The target is a winged helix-turn-helix transcriptional regulator, or possibly one domain of it, from a Candidatus Lokiarchaeota archaeon. Its site combines hydrophobic and charged side chains on helices and adjoining loops. The binder is a 113-residue nanobody, numbered sequentially rather than by an antibody scheme. All structures, and all effects on binding, are computed rather than measured.

Target sequence: MSKQIDWDTYSKLISSKYRLDIFLILSKNSLSPKQISLKTKISISHVSRTLKELEELNLVKCLTSEKIKKGKIFAISDESSIYLEEITRNLINKD

Starting nanobody: QVQLVESGGGLVQPGRSLRLSCAASGYSVSDYAQAWYRQAPGKQRELVASIFIIGGTDYADSVKGRFTISRDNGKNTVYLQMNSLKPEDTAVYYCNVYATNYWGQGTQVTVSS

In silico complex, binder last:
């Protein structure tokens, strides 16, 4: 019952500057797409697309009700801690 | 190996400016988000400023408008420009690879008349 890294998921996370920036800012804060856009300088359309990608990877979750269309709040998922640890570990191994 | 070396700290009077530098090695500062933290005696380390891979910046409310984080990818260095310094800015300042355990050893900033 230990958590395991899905290496395809990890690869997708680190291969996009958009996915990585949005994942990392959400690791410290619960934020709306507009707040993410303002803080990262990623356009709101890219933020929205990237959040969908990260949700599909189970790396982020929406904290607000599905019925709320505006003001949605996102955070990293409970499972994401192992991916944060792996990012730390792999810094040394970068060429 | 990843190494971060801070410099530029010192003793300054209130209202003055300092620029801190964080020289990085073992990775490229352009590939990861970077952060400055500070720790005053007896307090927990607090996030002061972040710069993201795309280039966005974020600041603690207590320093917003006075501090500016930046980086020079050619020098592999992250900066913190600190203007209008106040005694409450007195702390050891650390640079950090955002959301990781890679830290510098810190540089002391003391703001006192």
């Amino acid at each position: 019952m230990s958590k395991q890294i899905d290496w395809d998921t990890y690869s997708k996370l680190i291969s996009s500057k958009y996915r990585l920036d949005i994942f990392l800012i959400l690791s410290k804060n619960s934020l709306s797409p507009k707040q993410i856009s303002l803080k990262t300088k990623i356009s709101i359309s890219h933020v929205s697309r990237t959040l969908k990608e990260l949700e599909e990877l189970n790396l982020v979750k929406c904290l607000t009700s599905e019925k709320i269309k505006k003001g949605k709040i996102f955070a990293i998922s409970d499972e994401s801690s192992i991916y944060l640890e792996e990012i730390t570990r792999n810094l040394i191994n970068k060429d | 190996q990843v190494q971060l070396v801070e410099s530029g700290g010192g003793l300054v009077q209130p209202g003055r400016s300092l620029r801190l530098s964080c020289a990085a090695s073992g990775y490229s500062v352009s590939d990861y988000a970077q952060a400055w933290y500070r720790q005053a005696p007896g307090k927990q380390r607090e996030l002061v400023a972040s710069i993201f891979i795309i280039g966005g910046t974020d600041y603690a409310d207590s320093v917003k408008g006075r501090f500016t984080i930046s980086r020079d990818n050619g020098k592999n260095t992250v900066y913190l420009q600190m203007n209008s310094l106040k005694p409450e800015d007195t702390a050891v300042y650390y640079c950090n690879v955002y959301a990781t355990n890679y830290w510098g050893q810190g540089t002391q900033v003391t703001v006192s008349s």

Initially, the nanobody's CDR2 lies against target residues Lys17 to Ile25 and Lys39 to Ile42, while CDR1 and CDR3 reach the C-terminal segment around target Leu91. Every substitution is in the nanobody, and each mutant is compared with the working design, the best found up to that point.

The first mutant is Tyr32→Leu + Ile54→Glu. Tyr32 packs against target Leu91 and Lys94, and Ile54 against target Lys17, Tyr18 and Ile42. Predicted binding is far weaker, and no reliable pose emerges. A carboxylate may be poorly suited to this largely nonpolar patch, although the lost ring could also matter.

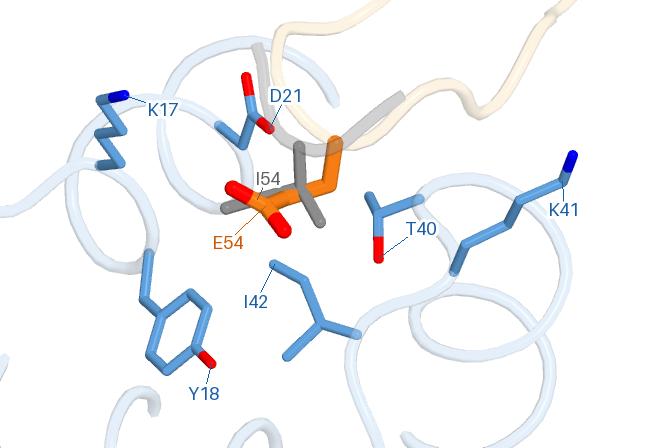
Ile54→Glu near target Lys17, Tyr18, Asp21 and Ile42, with the old side chain gray, the new one orange and target residues blue. Each close-up shows one of several predicted models, with close polar atoms joined by dashes; the description keeps to bonds found in a majority of the models.

In Gly26→Ile + Gly56→Leu, the first glycine grazes target Leu91 and the second forms a backbone hydrogen bond with target Thr40. The modelled interaction gets much weaker, leaving the placement uncertain. Position 56 may need glycine's conformational freedom or small size.

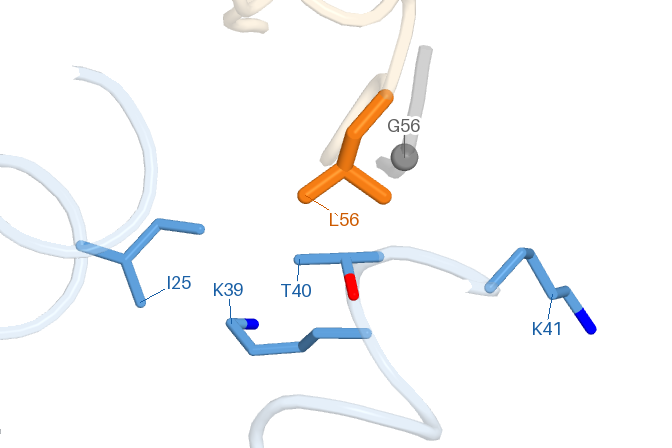
Gly56→Leu beside target Ile25, Lys39, Thr40 and Lys41.

Phe52→Pro + Ile53→Tyr alters two neighbours. Phe52 rests on target Asp21 and Ile25, while Ile53 contacts target Lys17, Leu20 and Asp21, hydrogen bonding to the last through its backbone. The pair is expected to reduce affinity sharply, and no convincing complex forms. Proline could distort the loop, or tyrosine could crowd the helix.

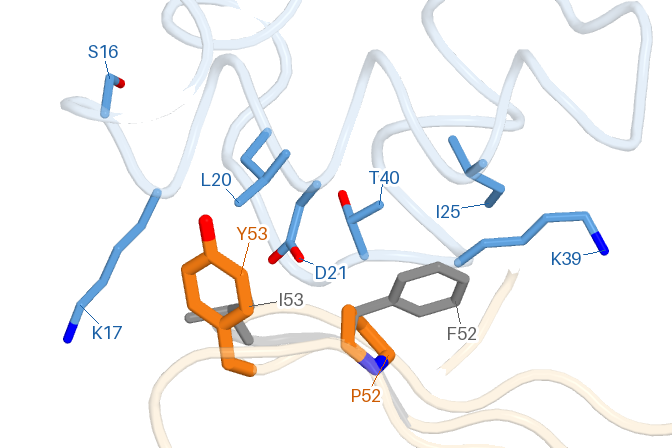
Phe52→Pro + Ile53→Tyr laid onto the earlier pose, with target Lys17, Leu20, Asp21 and Ile25.

Ile54→Phe + Ala99→Ile enlarges the residue on the target's Tyr18 patch and an alanine that only brushes target Leu24, Leu84 and their surroundings. Predicted binding is stronger, and this becomes the working design. Phe54 keeps the earlier contacts and adds packing on target Asp21, while Ile99 meets target Leu24, Leu84 and Ile87. Both plausibly bury more nonpolar surface. Elsewhere, binder Asp31 gains a salt bridge to target Lys17, and binder Tyr102 loses its hold on target Thr88 and Leu91.

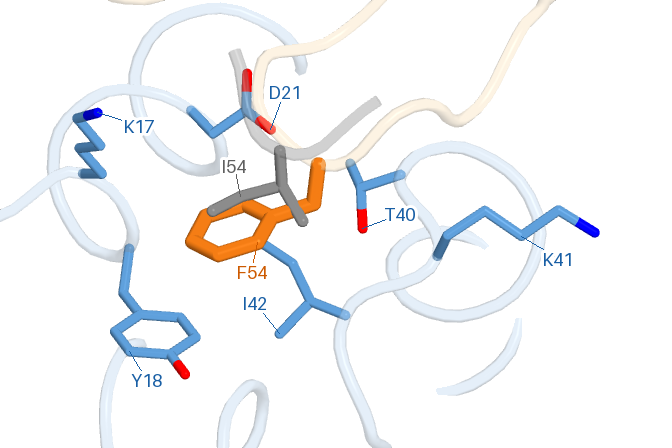
Ile54→Phe among target Lys17, Tyr18, Asp21 and Ile42.

Phe52→His + Phe54→Ile replaces the ring against target Asp21, Ile25 and Thr40, and the ring against target Tyr18 and Ile42. This is predicted to diminish binding greatly, with no dependable pose. Since Ile54 supported a pose at the start, suspicion falls more on the polar histidine.

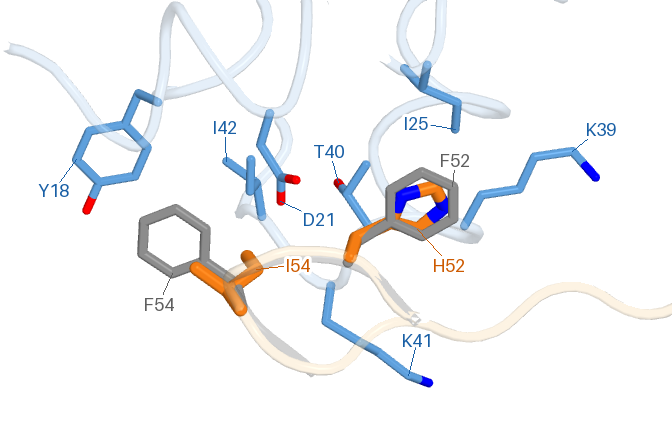
Phe52→His + Phe54→Ile laid onto the earlier pose, with target Tyr18, Asp21, Ile25 and Ile42.

Phe54→Leu + Gly55→Arg changes the same Phe54 and a glycine that skims target Thr40 and Lys41. The modelled interaction weakens markedly. Leu54 retains most contacts but no longer packs on target Asp21, Arg55 finds no stable partner, and binder Asp31 loses its salt bridge. A positive charge near target Lys41 may be unfavourable.

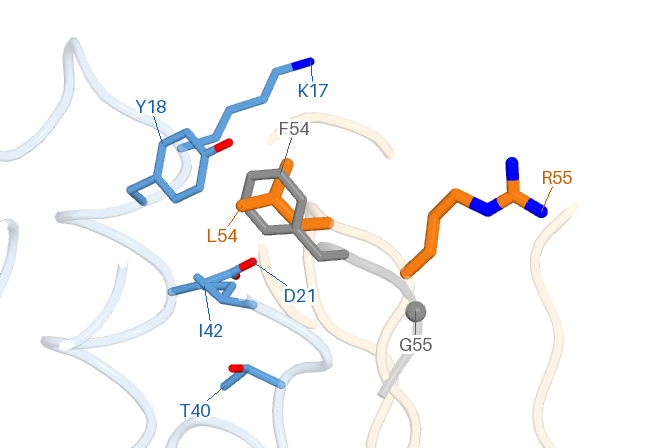
Phe54→Leu + Gly55→Arg near target Lys17, Tyr18, Asp21, Thr40 and Ile42.

Gly56→Asn + Val97→Ala involves the glycine bonded to target Thr40 and a valine touching target Leu91. Expected affinity falls steeply, and the binder has no well-defined position. This again suggests a need for glycine at 56, though trimming the valine may contribute.

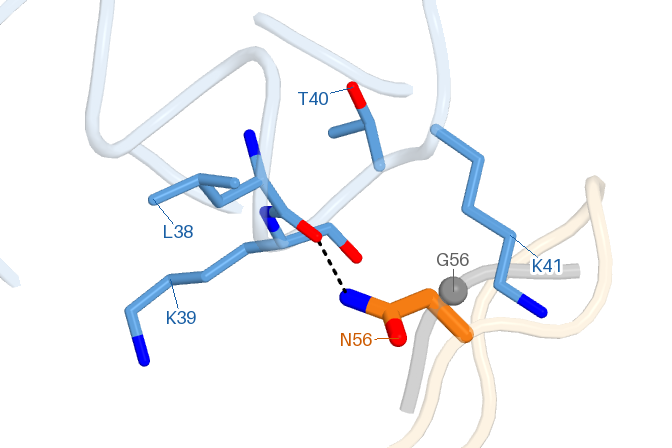
Gly56→Asn beside target Leu38, Lys39, Thr40 and Lys41.

With Phe52→His + Phe54→Tyr, the rings facing target Ile25 and Tyr18 both become more polar. Predicted binding is much weaker, without a trustworthy pose. Histidine is common to this mutant and the earlier one at these positions, so the tyrosine's own effect remains unclear.

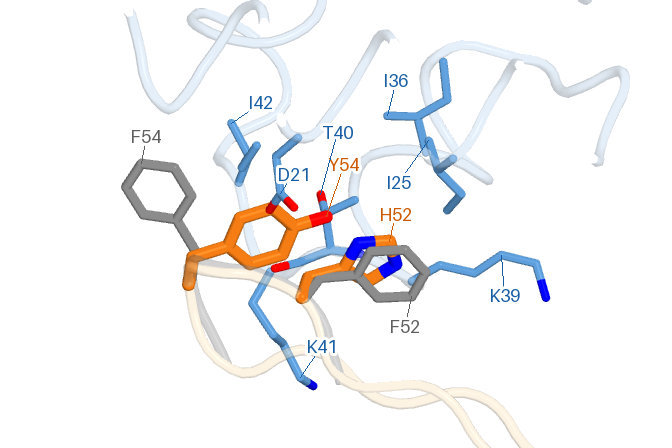
Phe52→His + Phe54→Tyr laid onto the earlier pose, with target Asp21, Ile25, Thr40 and Ile42.

Gly55→Ser + Tyr102→Leu exchanges the glycine near target Thr40 and a tyrosine lying on target Ile92. The modelled interaction is essentially unchanged, and the working design stays. Ser55 remains peripheral and Leu102 still covers Ile92, so both positions appear to allow some variation.

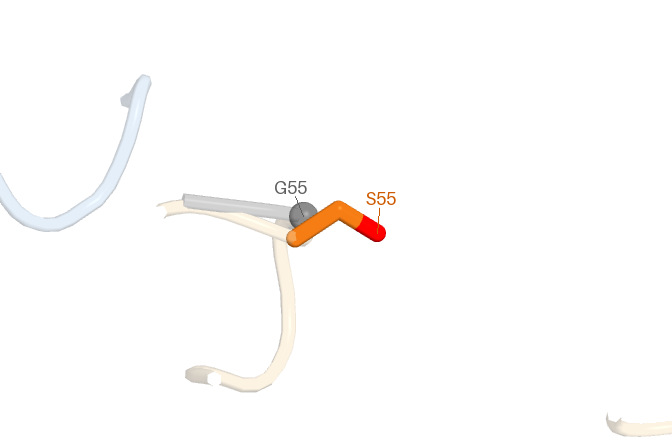
Gly55→Ser, with no target residue close enough to be drawn.

Ile53→Thr + Phe54→Ser concerns the two residues spanning target Lys17 to Asp21. The substitutions are predicted to diminish binding severely. Thr53 adds a hydrogen bond to target Asp21 and Ser54 one to the backbone of target Thr40, but their packing on target Leu20, Tyr18 and part of Lys17 disappears. The new bonds apparently cannot repay the lost burial.

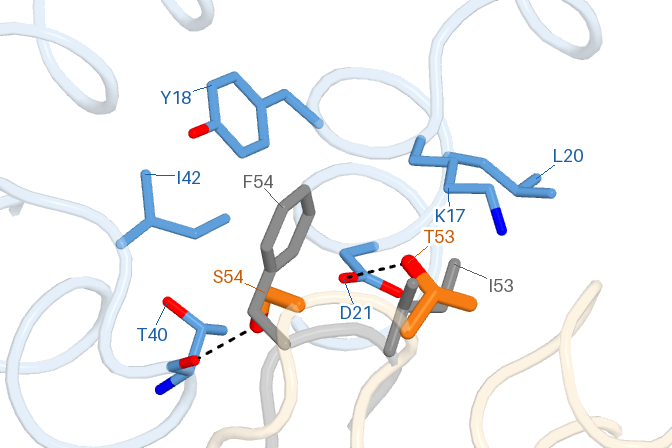
Ile53→Thr + Phe54→Ser with target Lys17, Tyr18, Leu20, Asp21 and Thr40.

Ile53→Val + Ile99→Arg modifies one isoleucine reaching target Leu20 and another against target Leu24, Leu84 and Ile87. The combination is expected to enhance affinity and is carried forward. Val53 gives up Leu20, while Arg99 still packs on Leu24, hydrogen bonds to target Ser27 and makes a backbone bond to target Thr88. Arginine's aliphatic stem and polar tip may suit this mixed surface. Binder Val2, Tyr27 and Tyr32 now contact target Ile92.

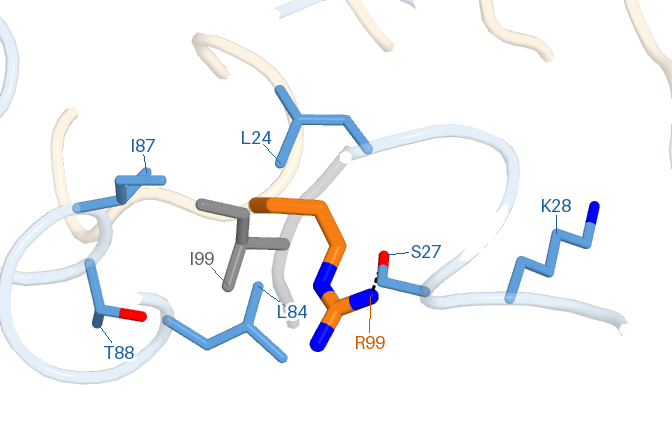
Ile99→Arg among target Leu24, Ser27, Leu84, Ile87 and Thr88.

In Tyr32→Met + Val53→Asn, the tyrosine touches target Leu20, Leu91 and Ile92, and the valine target Lys17 and Asp21. The modelled interaction becomes far weaker, and the pose is unresolved. Losing either the broad ring or the branched hydrophobe could be responsible.

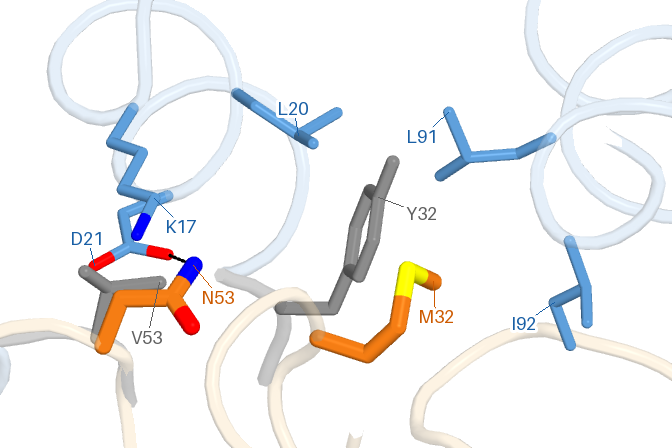
Tyr32→Met + Val53→Asn near target Lys17, Leu20, Asp21, Leu91 and Ile92.

Phe54→Leu + Thr100→Gln pairs the ring on target Lys17, Tyr18 and Ile42 with a threonine against target Ile87, Thr88 and Leu91. Predicted binding drops heavily, and no credible pose remains. Leucine may cover the patch less well, and glutamine may be too long for position 100.

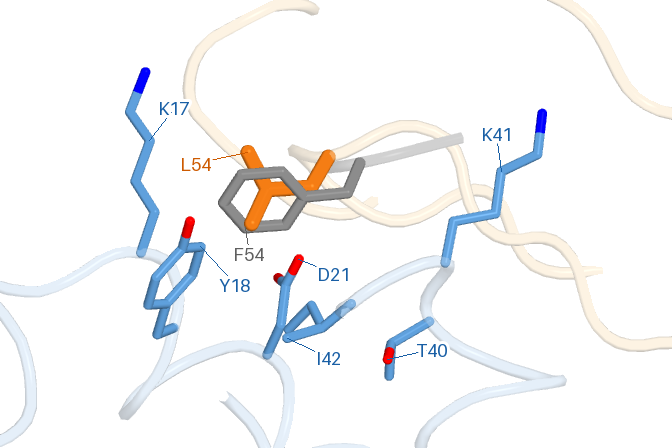
Phe54→Leu near target Lys17, Tyr18, Asp21 and Ile42.

Phe54→Ile + Arg99→Asn replaces that ring along with the arginine linking target Leu24, Ser27 and Thr88. A large reduction in affinity is expected, and the complex is poorly determined. Asparagine probably offers neither arginine's reach nor nonpolar packing, though its effect is confounded with the loss of the ring.

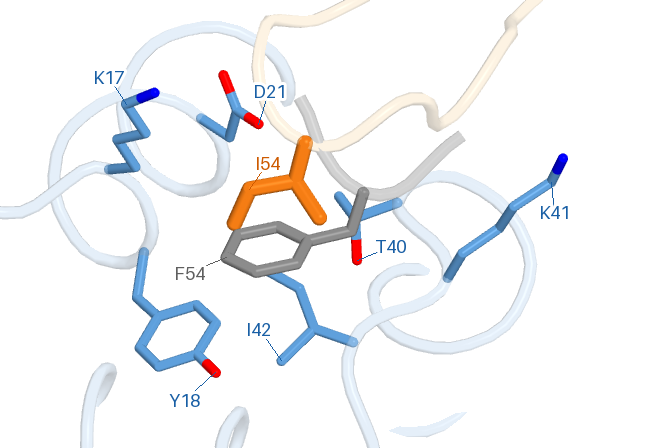
Phe54→Ile near target Lys17, Tyr18, Asp21 and Ile42.

Thr100→Phe + Asn101→Thr changes the threonine on target Ile87, Thr88 and Leu91, and an asparagine whose backbone bonds to that of Thr88. The modelled interaction is much weaker, and the binder shifts. Phe100 makes no lasting contact, while Thr101 hydrogen bonds to target Tyr10 and the Ile87 backbone. A ring may not fit where the threonine sat.

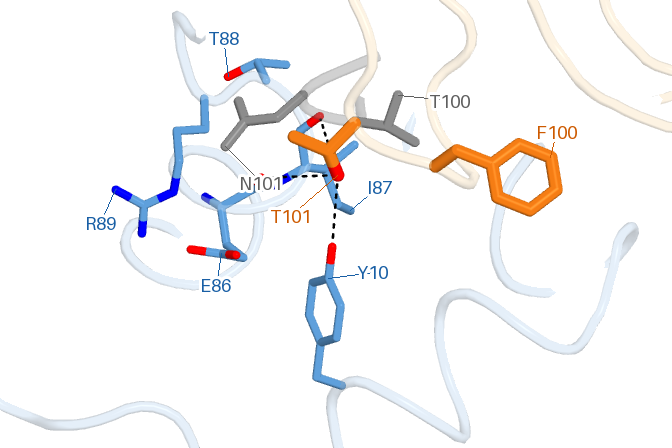
Thr100→Phe + Asn101→Thr, with the old binder laid onto the new pose, near target Tyr10, Ile87, Thr88 and Arg89.

Phe52→Leu + Val53→Ile acts on residues contacting target Asp21 and Ile25, and target Lys17 and Asp21, respectively. It is predicted to boost binding and becomes the working design. Leu52 also reaches target Thr40, Ile53 recovers target Leu20, and binder Phe54 regains its packing and backbone bond with Asp21. A closer CDR2 fit seems to outweigh the lost salt bridge between binder Asp58 and target Lys39.

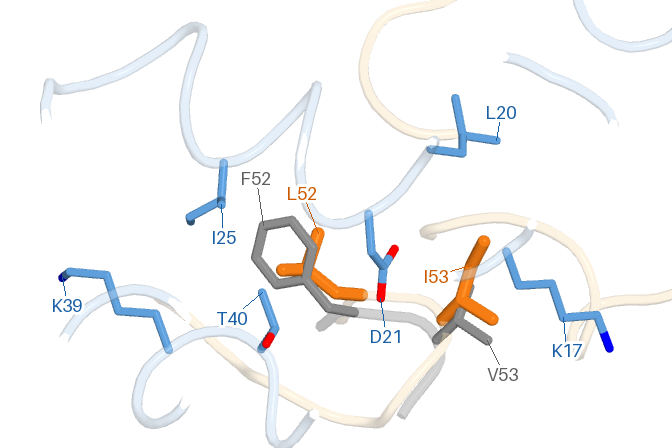
Phe52→Leu + Val53→Ile with target Lys17, Leu20, Asp21, Ile25 and Thr40.

Tyr27→Phe + Tyr32→Asn alters two tyrosines on target Ile92, the second also covering target Leu91. Predicted binding is far weaker. Phe27 preserves its contact, but Asn32 turns to target Asn93, hydrogen bonding to its backbone. Lost cover over Leu91 and Ile92 is the likelier cause.

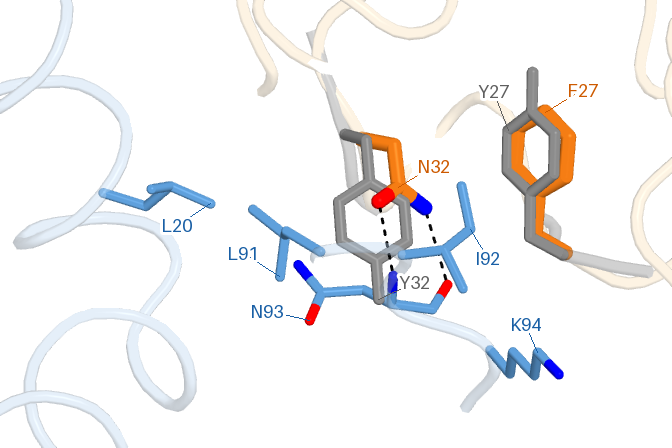
Tyr27→Phe + Tyr32→Asn near target Leu91, Ile92, Asn93 and Lys94.

The best design overall carries Phe52→Leu + Ile54→Phe + Ala99→Arg relative to the start. Its predicted binding is far stronger, and its interface is modelled with confidence.

Final nanobody: QVQLVESGGGLVQPGRSLRLSCAASGYSVSDYAQAWYRQAPGKQRELVASILIFGGTDYADSVKGRFTISRDNGKNTVYLQMNSLKPEDTAVYYCNVYRTNYWGQGTQVTVSS

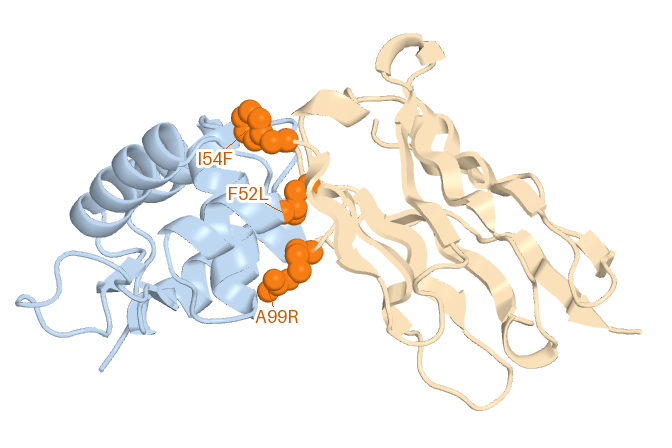
The whole final complex, with the target pale blue, the binder pale orange and side chains differing from the start as orange spheres.

Although paired substitutions leave individual contributions uncertain, the predictions favor a hydrophobic CDR2: leucine at 52 against target Ile25, isoleucine at 53 reaching target Leu20, and phenylalanine at 54 over target Tyr18 and Ile42, with backbone bonds from 53 and 54 to target Asp21. They also favor glycine at 56, tyrosine at 32 over target Leu91 and Ile92, arginine at 99 between target Leu24 and Ser27, and a compact threonine at 100 beside target Thr88. Serine at 55 and leucine at 102 appear tolerated. The changes to avoid, by these predictions, are polar side chains at 52 to 54, arginine at 55, added bulk at 56 or 100, and trading nonpolar cover for a few hydrogen bonds in CDR1 or CDR2.